Recognition of a bacterial methyltransferase by a helical minibinder

A surface that mixes oily side chains with charged ones poses a double problem. A binder must cover the nonpolar atoms, yet give any polar group it takes out of water a suitable partner. The site considered here, on a bacterial methyltransferase, is of this kind: its helices carry leucine, isoleucine and aromatic rings, and acidic residues occur in both helices and loops.

The target sequence is: MPSTYEKIYAVVKKIPYGRVATYGQVAGLAGIPRQARQVGYALNHLTDNDIPWHRVINARGEISGRSNPDYARLQRILLEEEGITFSPDGRTSLTRFLWKP

The 93-residue binder starts as: DEEEELDREFRRLIQMAKRFLRKDPDPEKARRQIRLMERVIRRFRRVLRRLDRDRREYYERKYYVMNVVVEIMKRQAERLERRRRRRRRRRDR

Modelled complex:
């Protein structure tokens, strides 16, 4: 049976290029609704880079706050390379970019 | 072909960056990793120059991203170095 982390990674792998998902959306699709923090834990412990971890953002359309600002800058650069745009307040449009599986 | 090689080298560099930022390695390992990443960027640039002009723009944006990522890594390595010096000074007092 797949672990909680494996279920989360399987969902994140499906997020298409140029789209984003929220932590809550990933949790729901992984069968662990209400455990959105487990998504954050799984992505922080990720060692395999074929998982598009950068495509997961918070429900406000923001890259989540981190103690390491360079990690947040890396995530933003990767998303912008995929064509996702951010407003001056640091939010992207979930209407435009949210994955709708 | 050239596009497959460019895509592969881009993914390799991003994988290297993510590992570094998560693991918080010692400064010597960080500098070695940055040197390896710079070699990846140089190979990418060589292949990019052979690509048709019509397809080059997409990969030039990736090349720009790769260089910014290395800059981020260098800043993190400098912070790791400063943190290690502070800890050593406090222990030696």
């Amino acid at each position: 049976m797949p672990s909680t982390y494996e279920k989360i990674y399987a969902v994140v792998k499906k997020i298409p290029y140029g789209r984003v998902a929220t932590y809550g959306q990933v949790a729901g699709l992984a069968g662990i609704p209400r455990q959105a923090r487990q998504v954050g834990y799984a992505l922080n412990h990720l060692t395999d880079n074929d998982i598009p971890w950068h495509r997961v953002i918070n429900a406000r359309g923001e890259i989540s706050g981190r103690s390491n600002p360079d990690y947040a800058r890396l995530q933003r650069i990767l998303l912008e390379e995929e064509g996702i745009t951010f407003s001056p307040d640091g939010r992207t449009s979930l209407t435009r970019f949210l994955w709708k599986p | 072909d050239e596009e497959e090689e460019l895509d592969r080298e881009f993914r390799r560099l991003i994988q290297m960056a993510k590992r570094f930022l998560r693991k918080d390695p010692d400064p010597e390992k960080a500098r070695r990793q940055i040197r390896l990443m710079e070699r990846v960027i140089r190979r990418f640039r060589r292949v990019l120059r052979r690509l048709d002009r019509d397809r080059r723009e997409y990969y030039e944006r990736k090349y720009y991203v790769m260089n910014v990522v290395v800059e981020i890594m260098k800043r993190q390595a400098e912070r790791l170095e400063r943190r290690r010096r502070r800890r050593r000074r406090r222990r030696d007092r």

All structures here are computed, as is every judgment of whether a mutation helps, harms or preserves binding. Each round mutates the best design so far, called the reference, and is compared with it. The starting design, which is the first reference, has no reliably modelled position on the target.

The first round combines F10->L in binder helix 1 with E71->N in helix 3, and the predicted result is poorer binding. One mutation removes an aromatic ring and the other a negative charge, but neither design docks reliably, so contacts cannot explain the loss. Both are discarded.

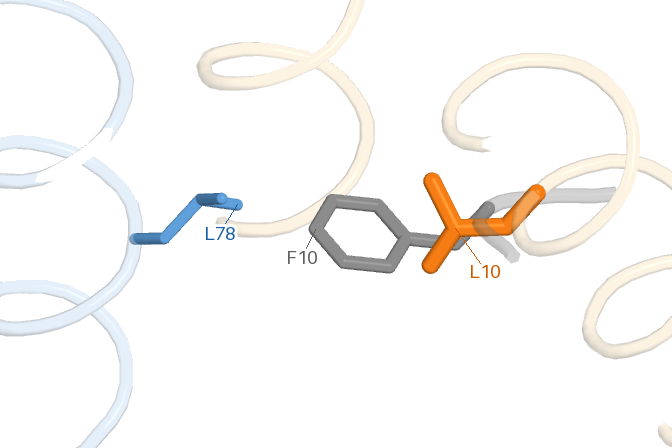
F10->L near target L78, with the old side chain in gray, the new one in orange and target residues in blue. These views use one predicted model apiece and draw its polar contacts as dashes; the discussion ignores those that don't recur across predictions.

The binder bearing R75->L, in helix 3, is expected to hold the target about as well as the reference. Trading this charge for a nonpolar group leaves the docking uncertain, and the arginine is kept.

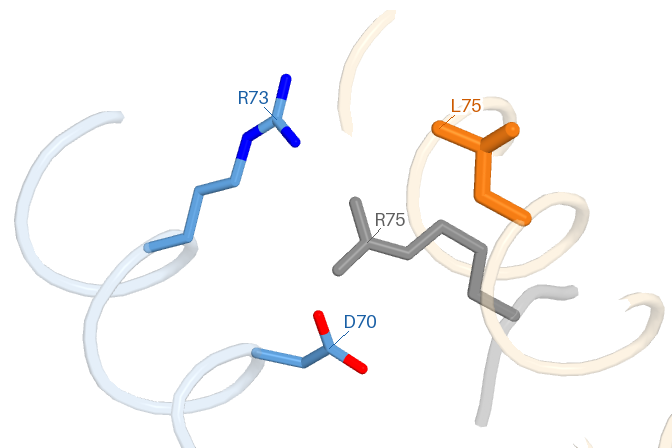
R75->L near target D70 and R73.

K62->P and V68->L, both in helix 3, would together make binding weaker on this prediction. Proline lacks a backbone amide hydrogen and tends to disrupt helices, which is a possible cause, but there is no dependable pose and the two effects cannot be separated. Neither is retained.

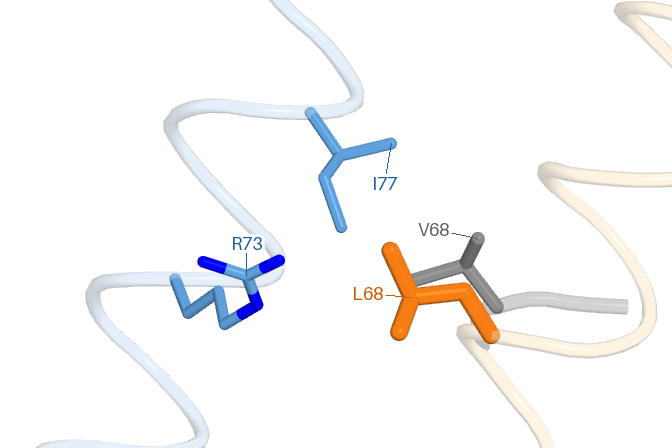
V68->L near target R73 and I77.

With V69->L and I72->Q, the modelled complex weakens. The pair enlarges one nonpolar side chain of helix 3 and makes another polar. The binder again finds no settled position, and the reference stands.

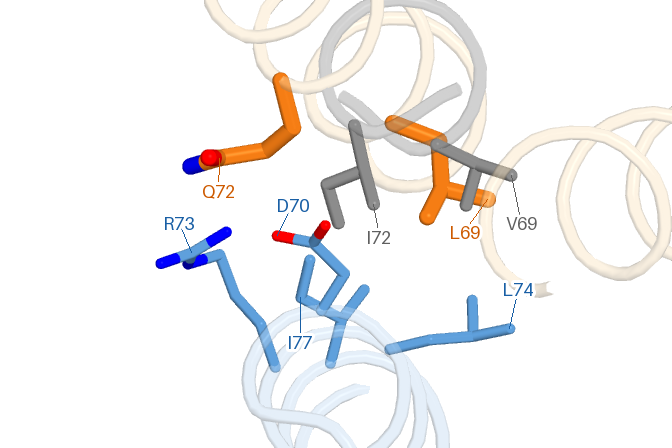
I72->Q and V69->L near target D70, R73, L74 and I77.

For Y58->L, earlier in helix 3, the verdict is essentially unchanged predicted binding. The new leucine makes no lasting contact with the target, and the mutation is set aside.

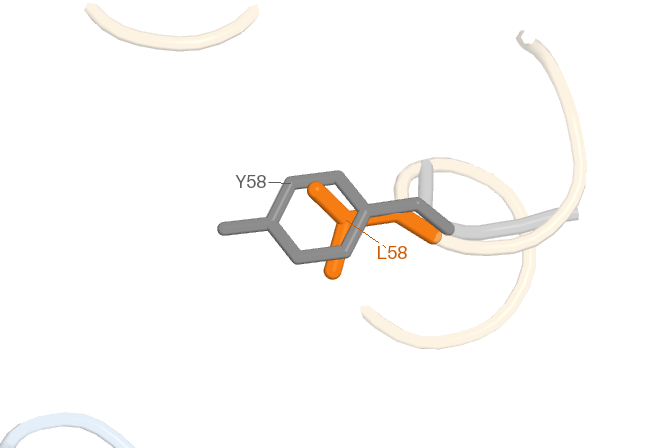
Y58->L with the old binder laid onto the new pose and no target residue close enough to be drawn.

A binder carrying I72->K is predicted to adhere less well than the reference. No reliable contacts are available to explain this, although it is the second loss in which a polar side chain replaces this isoleucine. Binder I72 stays.

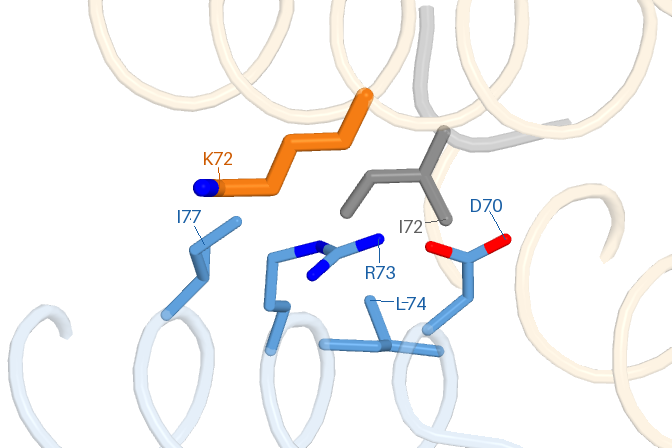
I72->K near target D70, R73, L74 and I77.

According to the calculation, R11->K in helix 1 and Q76->R in helix 3 would make binding stronger. A defined pose now appears. Binder K11 forms a salt bridge with target D50, while binder R76 hydrogen-bonds to target N68 and both packs against and pairs with target D70. Positive charges on separate helices may fix the binder's orientation on the acidic surface, though neither mutation can be credited alone. Both enter the reference.

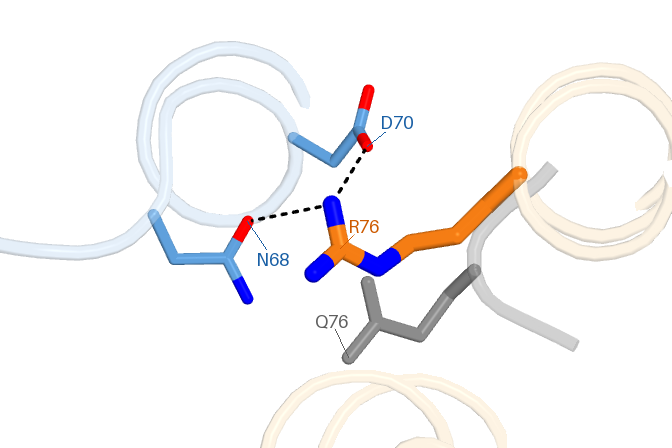
Q76->R near target N68 and D70.

Owing to V68->R, the complex is predicted to strengthen greatly. The short valine in helix 3 only grazes target I77, whereas the arginine packs against it, and binder F10 gives up its packing on target L78. Arginine's long hydrocarbon stem can cover a nonpolar group while its charged tip stays in water. That may be its advantage here, since no salt bridge is seen. The mutation is adopted.

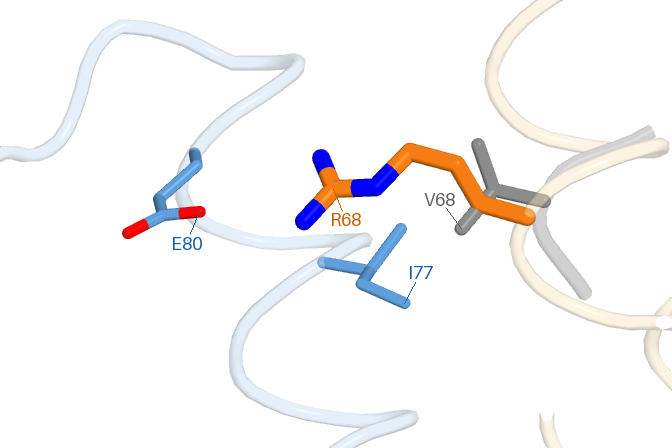
V68->R near target I77 and E80.

The outcome of K18->L, in helix 1, is much poorer predicted binding. The lysine lies against target W53 and Y71. Leucine keeps those contacts and adds target L74, but binder L21 loses its own hold on L74. The extra nonpolar contact evidently does not compensate, perhaps because a flexible chain with a cationic tip suits the aromatic rings better than a branched hydrocarbon does. The lysine is kept.

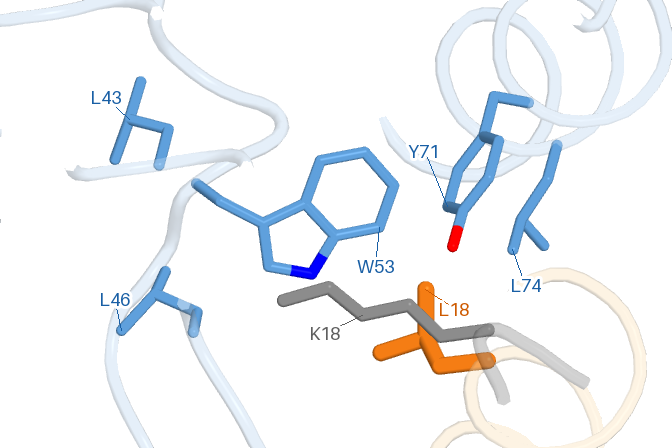
K18->L near target L43, L46, W53, Y71 and L74.

With F10->I, the binder is expected to stick about as well as the reference. The phenylalanine by now only brushes target L78, and isoleucine has no persistent partner. Elsewhere, binder R22 gains packing on target Y71 and binder K62 on target E81, without net benefit. Position 10 appears peripheral, and the reference is unchanged.

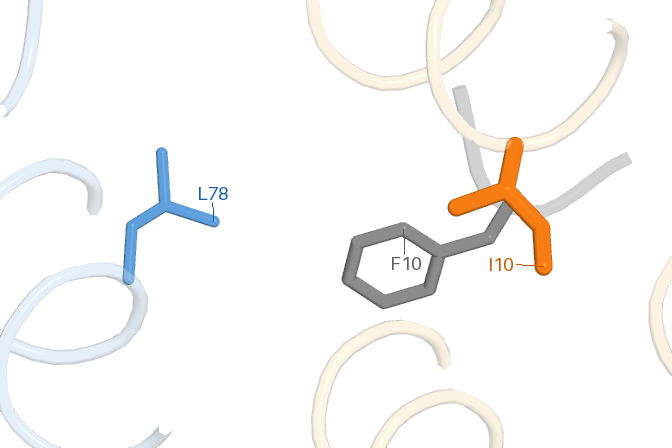
F10->I near target L78.

On this prediction, Q15->F would make binding far stronger. The glutamine in helix 1 scarcely reaches target N49, but the phenyl ring lies across L46, T47 and N49 of the target loop, and binder R22 comes to rest on target Y71. A broad, rigid ring can shield the carbon atoms of even a fairly polar loop, which probably accounts for the gain. F15 is carried forward.

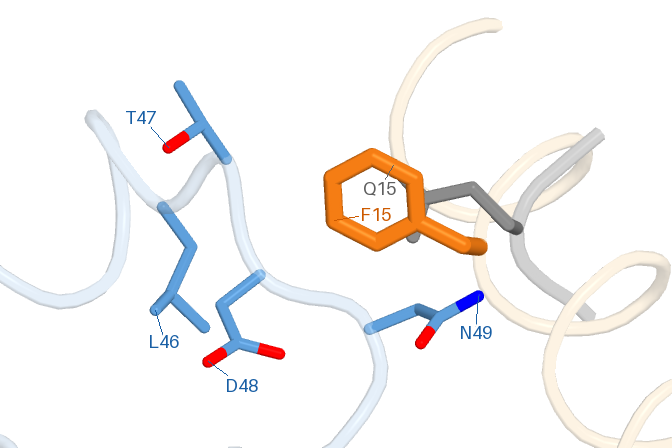
Q15->F near target L46, T47, D48 and N49.

Under K11->E and R79->H together, the computed complex weakens. Binder K11 loses its salt bridge to target D50, leaving a glutamate that just skirts N49 and D50. In helix 3, binder R79 loses its bridge to target D70, and histidine finds no steady partner. Binder R22 also leaves target Y71, and binder R75 approaches the like charge of target R73. Poorer charge matching is a reasonable explanation, but the blame cannot be apportioned. Both mutations are dropped.

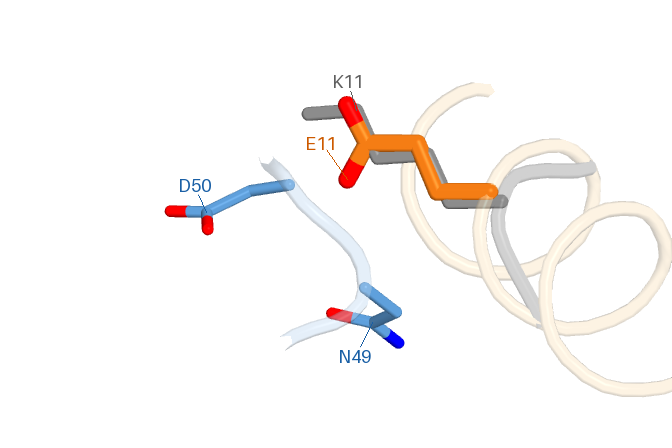
K11->E near target N49 and D50.

For R76->E, the result is poorer predicted binding. The arginine's salt bridge with target D70 gives way to a close approach of two carboxylates, and binder R75 again nears target R73. Attraction has presumably become repulsion, and R76 is kept.

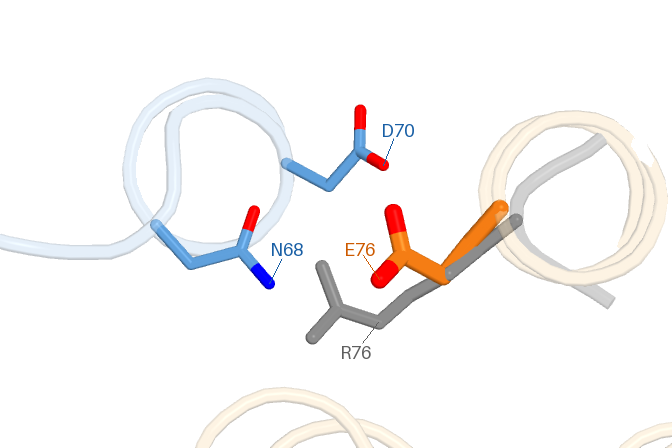
R76->E near target N68 and D70.

The binder bearing R76->F and R79->Y is predicted to hold about as well as the reference. Both salt bridges to target D70 vanish: the phenylalanine lightly touches target N68 and D70, and the tyrosine makes no stable contact. Binder I72 gains packing on target L74, and binder R75 packs against target R73 despite their like charges. New packing may offset the lost bridges, which suggests that the harm from glutamate at 76 lies mainly in its negative charge. The pair is not adopted.

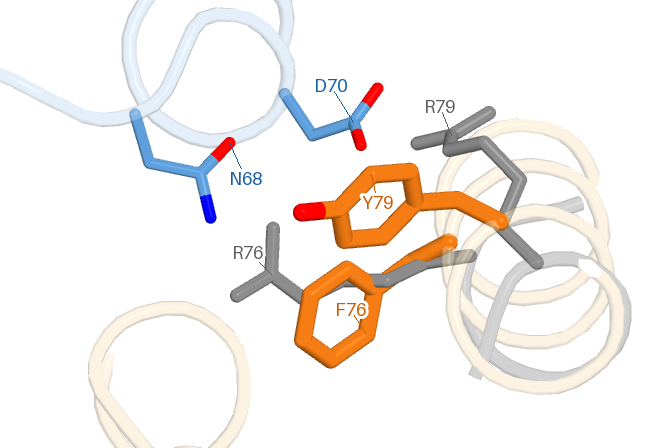
R76->F and R79->Y near target N68 and D70.

In the model, R68->W with R79->L would make binding weaker. Tryptophan packs on target I77 as arginine does, but binder I72 loses its contact with I77, and leucine at 79 cannot pair with target D70. Since the preceding round tolerates the loss of that bridge, crowding by the bulky ring is a plausible cause, though it is not tested alone. The reference stands.

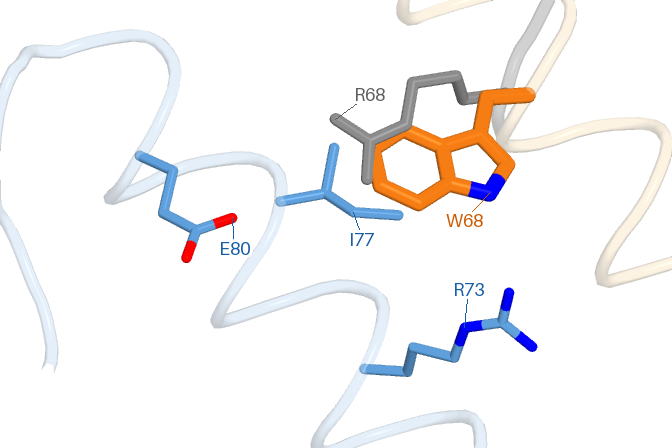
R68->W near target R73, I77 and E80.

With K11->Q and L21->W, the complex is predicted to weaken severely, and no reliable pose remains. In the reference, binder K11 pairs with target D50, while binder L21 packs among target D70, Y71 and L74 and makes a backbone hydrogen bond with target N68. Tryptophan may be too large for so enclosed a place, but the lost charge could also contribute. Both mutations are rejected.

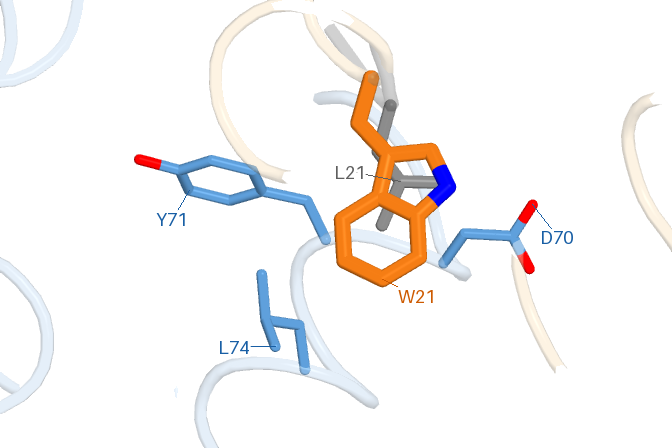
L21->W near target D70, Y71 and L74.

The verdict on K18->L combined with R79->I is poorer predicted binding. In this reference, binder K18 hydrogen-bonds to the backbone of target L43 and to target Y71, besides packing on W53 and Y71. Leucine preserves only the packing, which suggests that the lysine's amino group matters. Isoleucine at 79 gives up the bridge to target D70, binder R75 takes it over while nearing target R73, and binder R22 slips off target Y71. Neither mutation is kept.

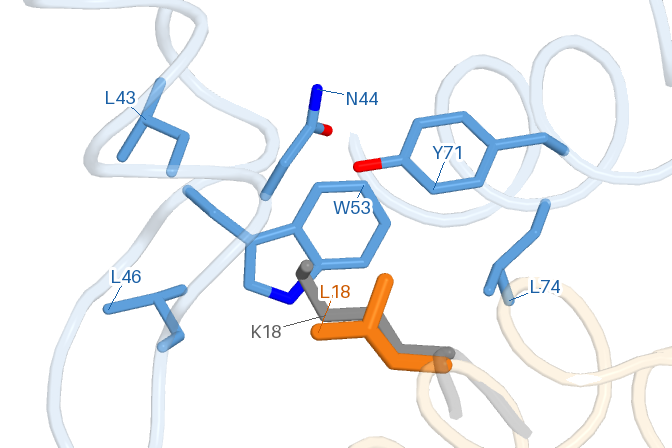
K18->L near target L43, N44, L46, W53, Y71 and L74.

A binder with F20->H and R22->L, both in helix 1, is expected to stick better than the reference. Position 20 has no steady contact before or after. Leucine at 22 keeps the arginine's packing on target N44 and Y71 but loses its hydrogen bond to the N44 backbone, and binder R76 loses its bridge to target D70. The contacts do not explain the gain, although a compact nonpolar group may cover the tyrosine at less cost than a flexible charged one. Both mutations are accepted.

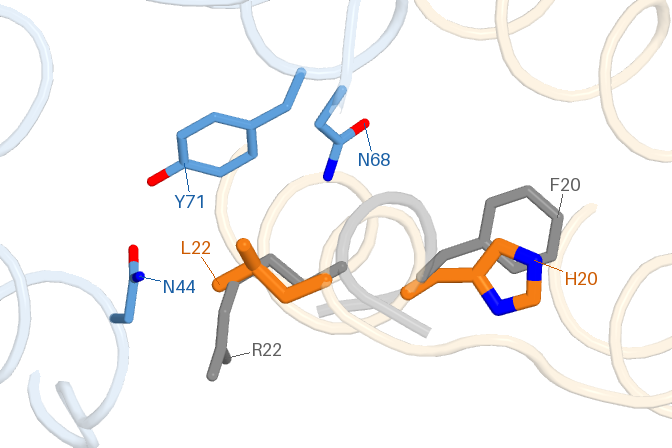
R22->L and F20->H near target N44, N68 and Y71.

This design is the best overall. It carries R11->K, Q15->F, F20->H, R22->L, V68->R and Q76->R, has a confidently modelled interface, and is predicted to bind far better than the starting design.

Its sequence is: DEEEELDREFKRLIFMAKRHLLKDPDPEKARRQIRLMERVIRRFRRVLRRLDRDRREYYERKYYVMNRVVEIMKRRAERLERRRRRRRRRRDR

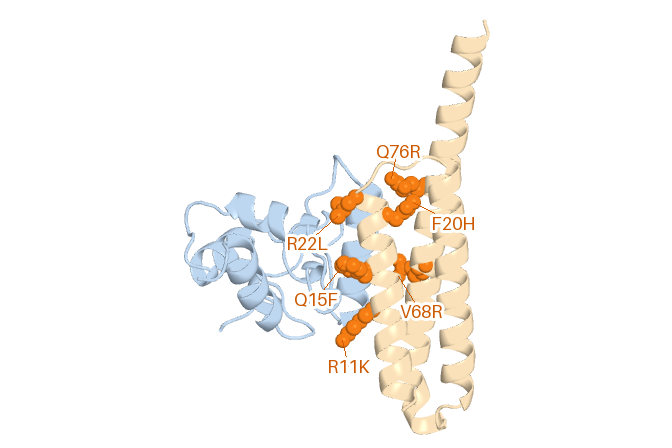
The whole final complex, with the target in pale blue, the binder in pale orange and side chains that differ from the start as orange spheres.

The predictions favor a binder that covers this site with helices 1 and 3. On helix 1, they favor an aromatic ring at 15 over the target loop from L46 to N49, and a lysine at 18 that both packs on target W53 and Y71 and hydrogen-bonds to the L43 backbone. Moderately sized nonpolar residues complete this face, with binder I14 on target L78, L21 against target Y71 and L74, and L22 on target N44 and Y71. On helix 3, they favor the long side chain of arginine at 68 over target I77, supported by binder V65 and I72 on that same residue and V69 on target L74.

Positive charges suit the acidic surroundings, where binder K11 meets target D50, K62 meets target E81 and R79 meets target D70, although the bridges to D70 appear replaceable. The clearest things to avoid, by these predictions, are leucine in place of binder K18, a negative charge at 76 and lysine at 72. Glutamate at 11, proline at 62 and tryptophan at 21 or 68 are also suspect, but the evidence against each comes only from paired mutations.